Residue replacements in a minibinder against a Lentzea anti-sigma factor antagonist

The target was an anti-sigma factor antagonist from Lentzea guizhouensis, possibly a single domain of it. Its site was a mostly helical surface combining nonpolar, polar and positively charged side chains.

Target sequence: MSMHNSTGSVFAPTLFQDEIAIVTVKGEIDTVADEILLAEAVDVLTRPPAGLVIDLQAVTFFGSSGINFLVAVRHQAQSRGVPFAVVAAQNAVVRPLQLTCVDRIIAPYPSLSDALAAVRATGSPPAQRKQLTRPAASATPSE

Starting binder, 81 residues: DYEELLYLFRLFFANFKSVIRQLKKNGDKDSEKIVTKGFKEFFKEFLEDLGDDGPDFLPDDFAGMDPEDLEEYFDRFFRRL

Here is the predicted structure of the unmutated complex.
């Protein structure tokens, strides 16, 4: 594990599955953590990946900083044409998203597999990225 | 009761302002519209919960109000309370 969490921010190294970046966040998202997490997400997006999933299943506190983080990451992903999804099932994340109406623009998926499927479906039609060779999308949802 | 409803709506309005401020900073007008629509739907439900007094608070051009109009209106609304 290389050093990249010197301020007490809680996240795991970014993993890739089928060119989809998975950024896992653990613990609390406060003001310092949201800046560090956003910088990590932006760095990942410059590659770019075929999609970005923010996995919040291990987050224990999610307030206004977490909301701001998600809105900012979504904006950065959209500006680069990268499909974006969030994983959360616990009230600590789902309830704040509902109480801010942010769930209407960022609806969390209950599992990582659901989020990955959603990102794959969104990314299928835009064709391959330049200089990218990625596996053909295996599914296009009929709906 | 009435006081609890006003408290809950005041919190909801504060959250709405915060999210809209962030979306404007991002230049994300489409998301502003979606979140603003959600807020307007919530306010209409809030008015129904107020009963007979509720319709008196609905602005004539509510459906067309942008977030700035809504912020100005609800800042005045809470001053009257």
């Amino acid at each position: 594990m290389s050093m990249h969490n010197s301020t007490g921010s809680v996240f795991a190294p970014t993993l890739f599955q089928d060119e989809i970046a998975i950024v896992t966040v653990k613990g609390e998202i406060d003001t310092v953590a949201d800046e560090i997490l956003l910088a990590e997400a932006v760095d990942v997006l410059t590659r770019p990946p075929a999609g970005l999933v923010i996995d919040l299943q291990a987050v224990t506190f999610f307030g206004s900083s977490g909301i701001n983080f998600l809105v900012a990451v979504r904006h950065q992903a959209q500006s680069r044409g990268v499909p974006f999804a969030v994983v959360a099932a616990q009230n600590a994340v789902v309830r704040p998203l509902q109480l801010t109406c942010v769930d209407r623009i960022i609806a969390p998926y209950p599992s990582l597999s659901d989020a990955l499927a959603a990102v794959r479906a969104t990314g299928s039609p835009p064709a391959q990225r330049k200089q990218l060779t990625r596996p053909a999308a295996s599914a296009t949802p009929s709906e | 009761d009435y006081e609890e409803l006003l408290y809950l709506f005041r919190l909801f309005f504060a959250n709405f302002k915060s999210v809209i401020r962030q979306l404007k900073k991002n230049g994300d007008k489409d998301s502003e519209k979606i979140v603003t629509k959600g807020f307007k739907e919530f306010f209409k439900e809030f008015l129904e919960d107020l009963g007979d007094d509720g319709p008196d608070f609905l602005p004539d051009d509510f459906a067309g109000m942008d977030p700035e109009d809504l912020e100005e209106y609800f800042d005045r609304f809470f001053r009257r309370l």

All structures and binding outcomes here were predicted from models, not measured.

The binder initially used its first two helices and the loop between them. Nonpolar side chains met the target's Leu99, Cys101, Val102 and Ile105, while binder Asp28 and Glu41 formed salt bridges with target Arg74 and Arg104, respectively. Each round altered the running best, beginning with this design. Below, residues numbered up to 62 are the binder's, and higher numbers are the target's.

1. Taken alone, the p.Gln22Asn variant was predicted to bind less tightly than the running best. Gln22, in the first helix, had rested against the target's Val71, but the variant could not be placed reliably. Asparagine keeps the amide on a shorter stalk, so it may have lacked the reach. The replacement was dropped.

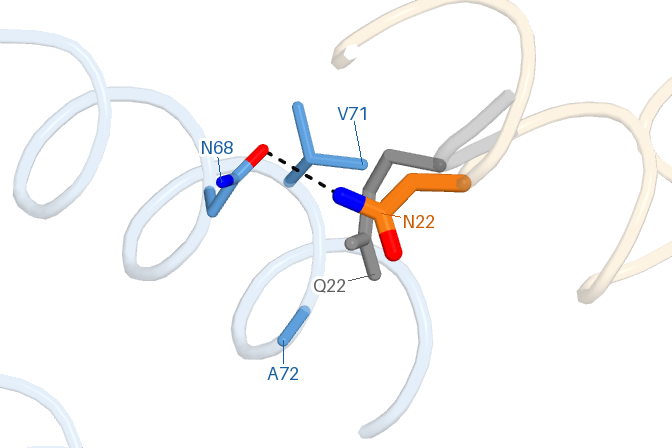
Close-up of p.Gln22Asn near target Asn68, Val71 and Ala72, with the old side chain gray, the new one orange and target residues blue. The close-ups each come from a single predicted structure, whose polar contacts are dashed; the description keeps to bonds found in a majority of the models.

2. The computed effect of p.Lys37Pro with p.Gly38Ala was reduced target engagement. In the second helix, Lys37 had made no lasting contact and Gly38 had only grazed the target's Cys101 and Arg104. No dependable binding arrangement emerged. Proline can break a helix, and alanine adds a methyl where space may have been tight, so either could have been responsible. Neither was kept.

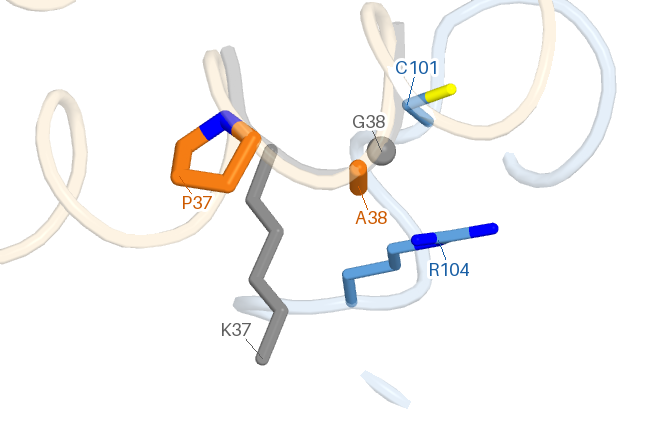
p.Gly38Ala and p.Lys37Pro near target Cys101 and Arg104, with the variant laid onto the earlier design's pose.

3. As far as predicted binding went, p.Asn15Asp, p.Ile34Pro and p.Glu41Asp were jointly detrimental. Asn15 had touched the target's Thr100, Ile34 had lain against Arg104 and Ile105, and Glu41 had paired with Arg104. The variant's placement was uncertain. A new charge, a proline within a helix and a shortened acid were all plausible liabilities, and the starting design stood.

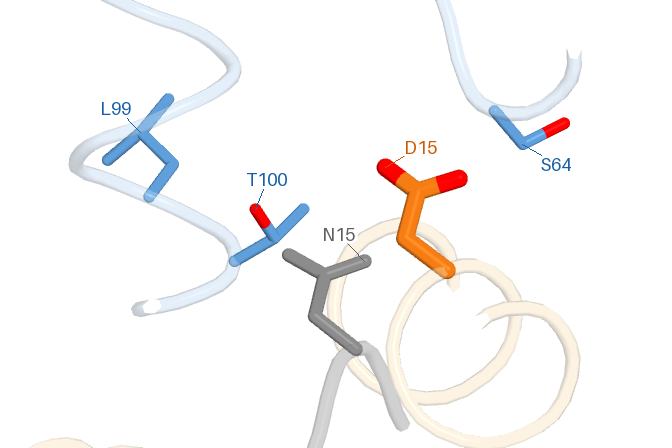
p.Asn15Asp beside target Ser64, Leu99 and Thr100.

4. Applied to the running best, p.Asn15Met, p.Asn26Gln and p.Thr36Ala favored binding in the model. In the first helix, Met15 kept the contact with target Thr100 and extended to Gly63 and Ser64. Gln26 stayed against His75 and added a hydrogen bond to the Val71 backbone. Position 36 made no steady contact before or after. Binder Ser18 and Gln22 also gained hydrogen bonds to Asn68. Longer side chains may have seated the helix better, though no single replacement could be credited. All three were carried forward.

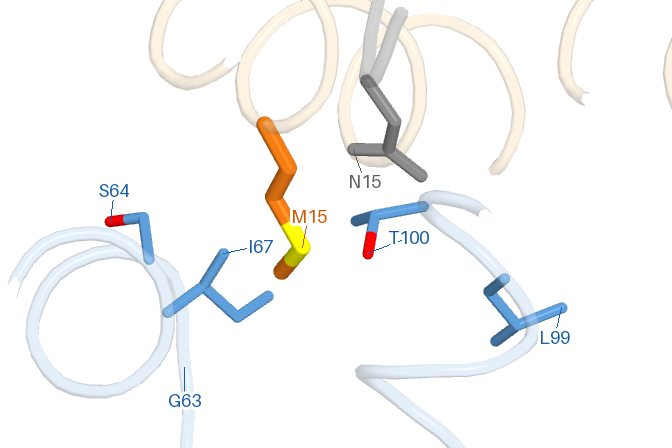
p.Asn15Met among target Gly63, Ser64, Ile67, Leu99 and Thr100.

5. On its own, p.Phe42Arg was expected to give tighter binding than the running best. Phe42, in the second helix, had leaned on the target's Leu99. Arginine preserved that contact, reached Cys101 and hydrogen-bonded to the Gln98 backbone. Its long hydrocarbon stem and polar tip apparently outweighed the cost of approaching the like-charged Arg104. This variant became the running best.

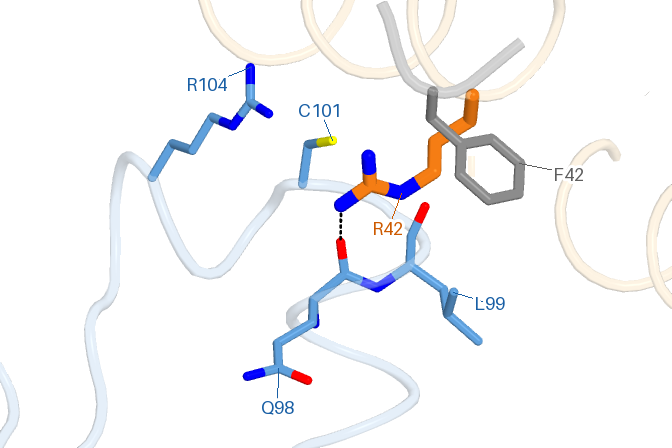
p.Phe42Arg with target Gln98, Leu99, Cys101 and Arg104.

6. With p.Val19Phe and p.Glu41Gln, modelled target engagement fell sharply. Val19 had contacted the target's Val102, and phenylalanine added Ile67 and Thr100. However, binder Met15 lost Ser64, and Gln22 lost hydrogen bonds to Asn68 and the Ala72 backbone, suggesting that the ring displaced the first helix. Neutral Gln41 also gave up the salt bridge and only brushed Arg104. Both replacements were discarded.

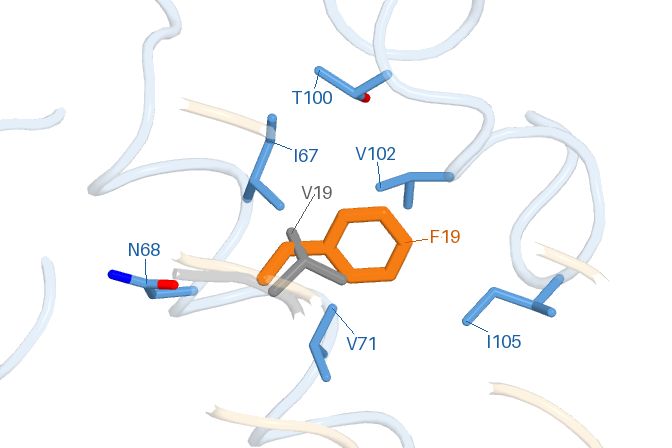
p.Val19Phe among target Ile67, Asn68, Val71, Thr100, Val102 and Ile105.

7. For predicted binding, p.Met15His was detrimental. Histidine still touched the target's Ser64 and Thr100 but no longer met Gly63. A rigid, polar ring probably followed this surface less well than a flexible, nonpolar chain. Met15 was retained.

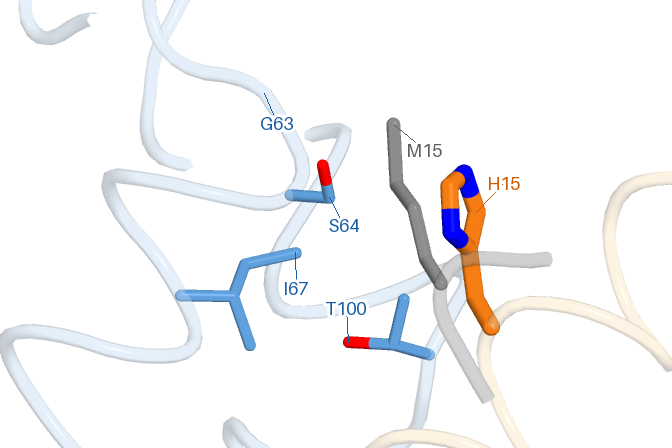
p.Met15His near target Gly63, Ser64, Ile67 and Thr100.

8. Applied together, p.Phe12Thr, p.Val19Ala and p.Leu50Val were computed to be roughly binding-neutral. Thr12 kept the contact with target Leu99 and added Thr100, Ala19 only skimmed Ile67 and Val102, and position 50 remained without steady contact. Binder Met15 gained Pro96, Ser18 moved its hydrogen bond from Asn68 to the Ser64 backbone, and Gln22 lost its bonds to the Asn68 and Ala72 backbones. Gains and losses may have cancelled, and the running best was unchanged.

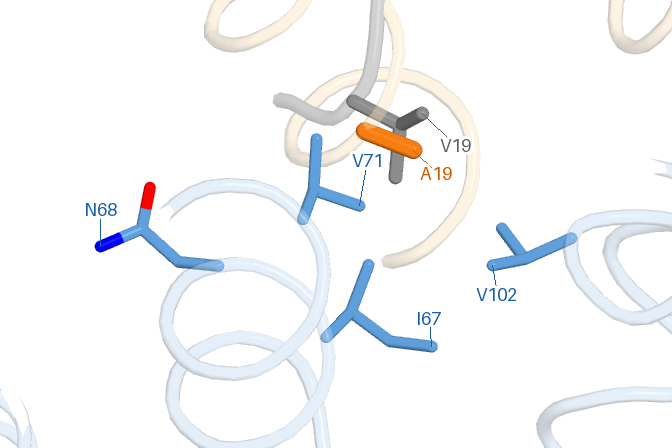
p.Val19Ala near target Ile67, Asn68, Val71 and Val102.

9. The variant carrying p.Gln26Ile, p.Asp28Gln and p.Val35Tyr was predicted to bind far less tightly than the running best. It had no trustworthy placement. Isoleucine could not reproduce Gln26's hydrogen bond to the target's Val71 backbone, and glutamine lacked the charge that had paired loop residue Asp28 with Arg74. Tyrosine may also have been too large where Val35 had met Ile105. The set was rejected.

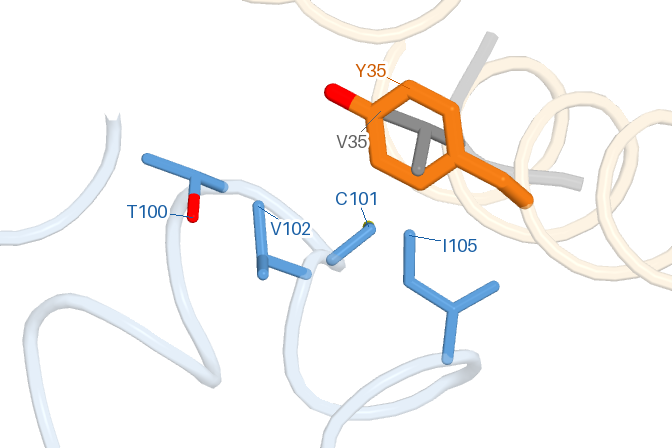
p.Val35Tyr near target Thr100, Cys101, Val102 and Ile105.

10. The modelled effect of p.Gln26Thr with p.Asp28Ile was a large drop in target engagement. Thr26 still touched the target's His75 but lost the bond to the Val71 backbone. Ile28 forfeited the Arg74 salt bridge and made only glancing contact with Gln78. Binder Gln22 lost its hydrogen bonds too, merely resting against Asn68, while Phe12 gained Thr100. The polar contacts around this end of the first helix thus seemed to support one another. Neither replacement was kept.

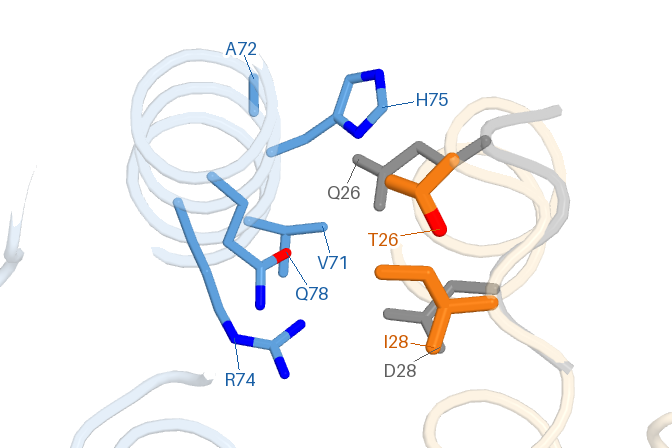
p.Gln26Thr and p.Asp28Ile with target Val71, Ala72, Arg74, His75 and Gln78.

11. In terms of expected binding, p.Met15Leu with p.Gln22Thr was detrimental. Leucine retained methionine's contacts and added the target's Ile67. Thr22 kept a hydrogen bond to Asn68 and contact with Val71, but lost the bonds to the Asn68 and Ala72 backbones and no longer lay against Ala72. The shorter reach at position 22 was a plausible cause, although leucine was not tested separately. The pair was set aside.

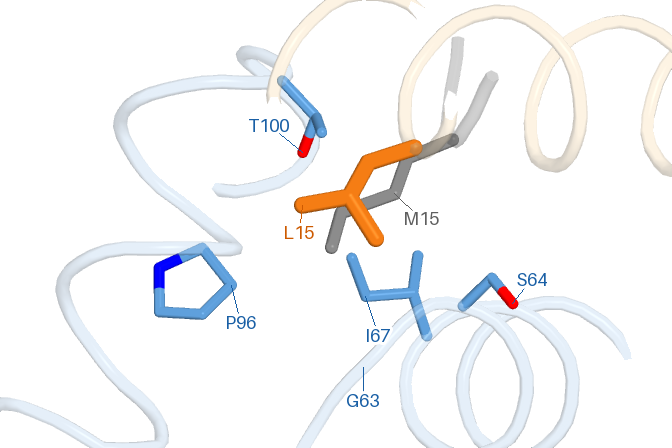
p.Met15Leu among target Gly63, Ser64, Ile67, Pro96 and Thr100.

12. Introduced into the running best, p.Met15Phe and p.Glu41Lys disfavored predicted binding. Phenylalanine also preserved methionine's contacts and added target Ile67. Lys41 turned the salt bridge with Arg104 into a meeting of positive charges, while binder Arg42 no longer sat close to that arginine. Charge reversal offered the simplest explanation, but the ring could have contributed. Neither was carried forward.

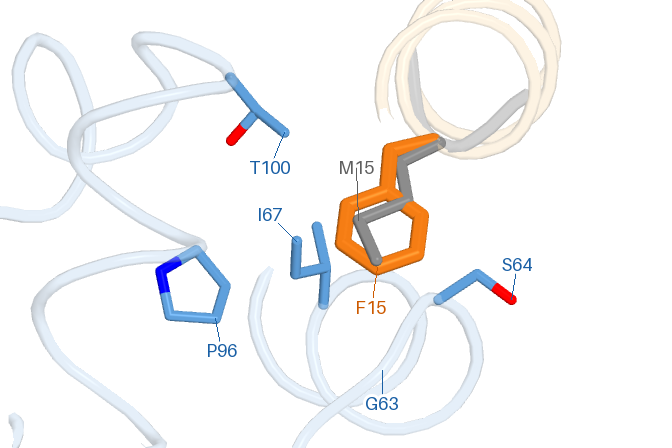
p.Met15Phe among target Gly63, Ser64, Ile67, Pro96 and Thr100.

13. By itself, p.Gln22Tyr was expected to bind less tightly than the running best. Tyrosine covered the target's Val71 and Ala72, and binder Val19 gained Ile67, but glutamine's hydrogen bonds to Asn68 and Ala72 disappeared. Together with the asparagine and threonine variants, this suggested a need for an amide at just the right distance. Gln22 stayed.

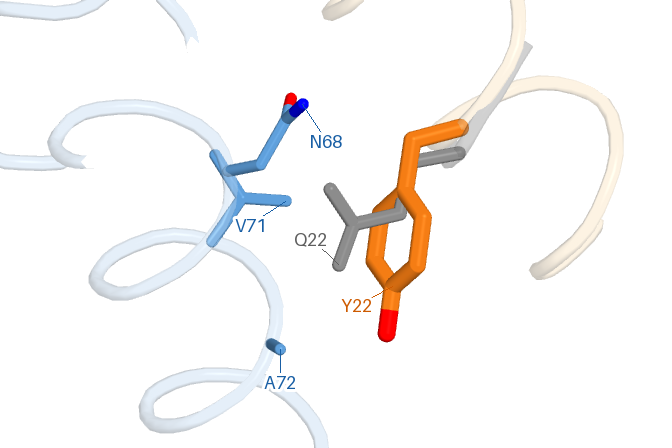
p.Gln22Tyr near target Asn68, Val71 and Ala72.

14. With p.Ile20Met, computed target engagement was comparable to that of the running best. Neither side chain at this first-helix position made steady contact with the target, so exchanging one nonpolar residue for another presumably mattered little. It was not adopted.

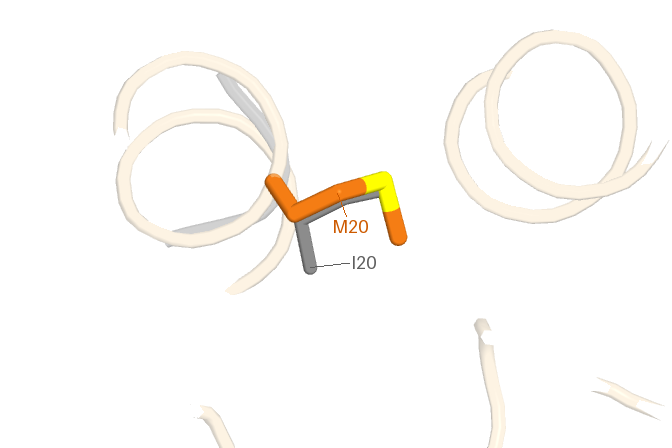
p.Ile20Met, with no target residue close enough to be drawn.

15. As far as modelled binding went, p.Phe12Thr with p.Asp56Glu was beneficial. Threonine touched the target's Leu99 as phenylalanine had, and loop position 56 had no steady target contact with either acid. The contacts did not explain the gain, and Thr12 had previously appeared only in a neutral combination, so credit remained shared. This variant became the running best.

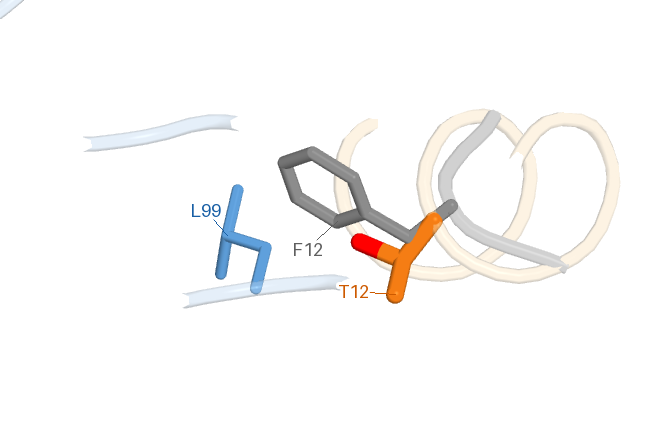
p.Phe12Thr beside target Leu99.

16. Applied to the running best, p.Phe62Ile was predicted to disfavor binding. This loop position made no lasting target contact in either form, and binder Thr12 even gained Thr100. The interface offered no explanation, though the ring may have supported the binder's own fold. Phe62 was retained.

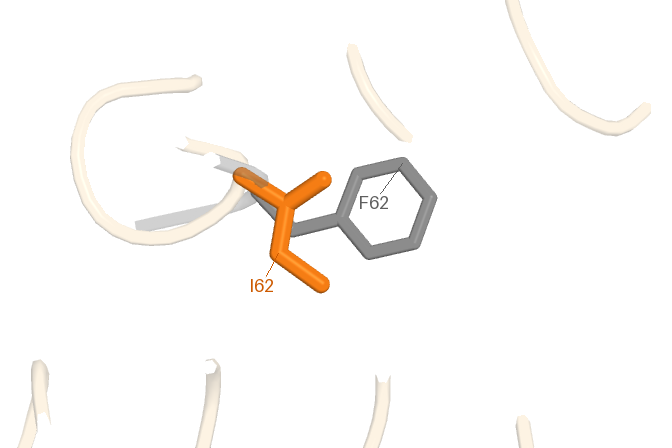
p.Phe62Ile, with no target residue near enough to be shown.

The best design overall came from round 15 and carried p.Phe12Thr, p.Asn15Met, p.Asn26Gln, p.Thr36Ala, p.Phe42Arg and p.Asp56Glu. It was predicted to bind far better than the start, with a confidently modelled interface.

Final sequence: DYEELLYLFRLTFAMFKSVIRQLKKQGDKDSEKIVAKGFKERFKEFLEDLGDDGPEFLPDDFAGMDPEDLEEYFDRFFRRL

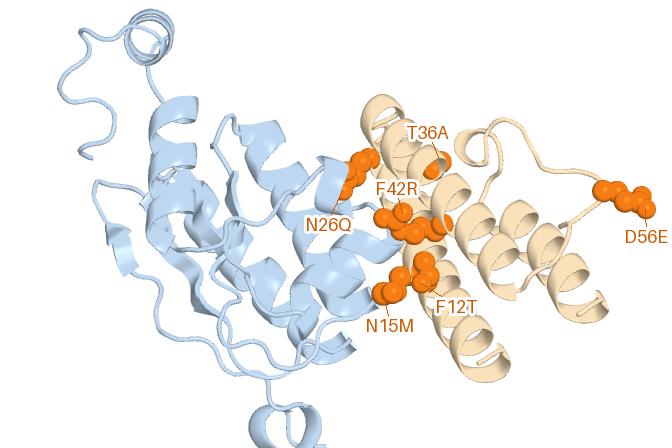
The whole final complex, with the target pale blue, the binder pale orange and side chains that differ from the start as orange spheres.

The predictions favored a largely nonpolar core bordered by well-placed polar groups. Flexible methionine at binder position 15 spanned the target's Gly63, Ser64, Ile67, Pro96 and Thr100. Aliphatic Val19, Leu23, Ile34 and Val35 together covered Ile67, Val71, Val102 and Ile105. Leu8 and Thr12 met Leu99, so position 12 needed no ring.

Among polar positions, the models favored glutamine at 22 and 26, bonding to the target's Asn68, Val71 and Ala72, with Ser18 also engaging Asn68. Acids at 28 and 41 paired with Arg74 and Arg104, and Ser31 added a hydrogen bond to Arg74. Arginine at 42, reaching the Gln98 backbone, was the only gain traced to a single replacement.

The predictions argued against shortening Gln22 or making it aromatic, against histidine at 15, and against isoleucine at 62. Less certainly, because these came only in combinations, they discouraged helical prolines, aromatic rings at 19 or 35, and loss of Gln26 or either salt bridge. Extra nonpolar contact did not appear to make up for lost hydrogen bonds or charge pairs.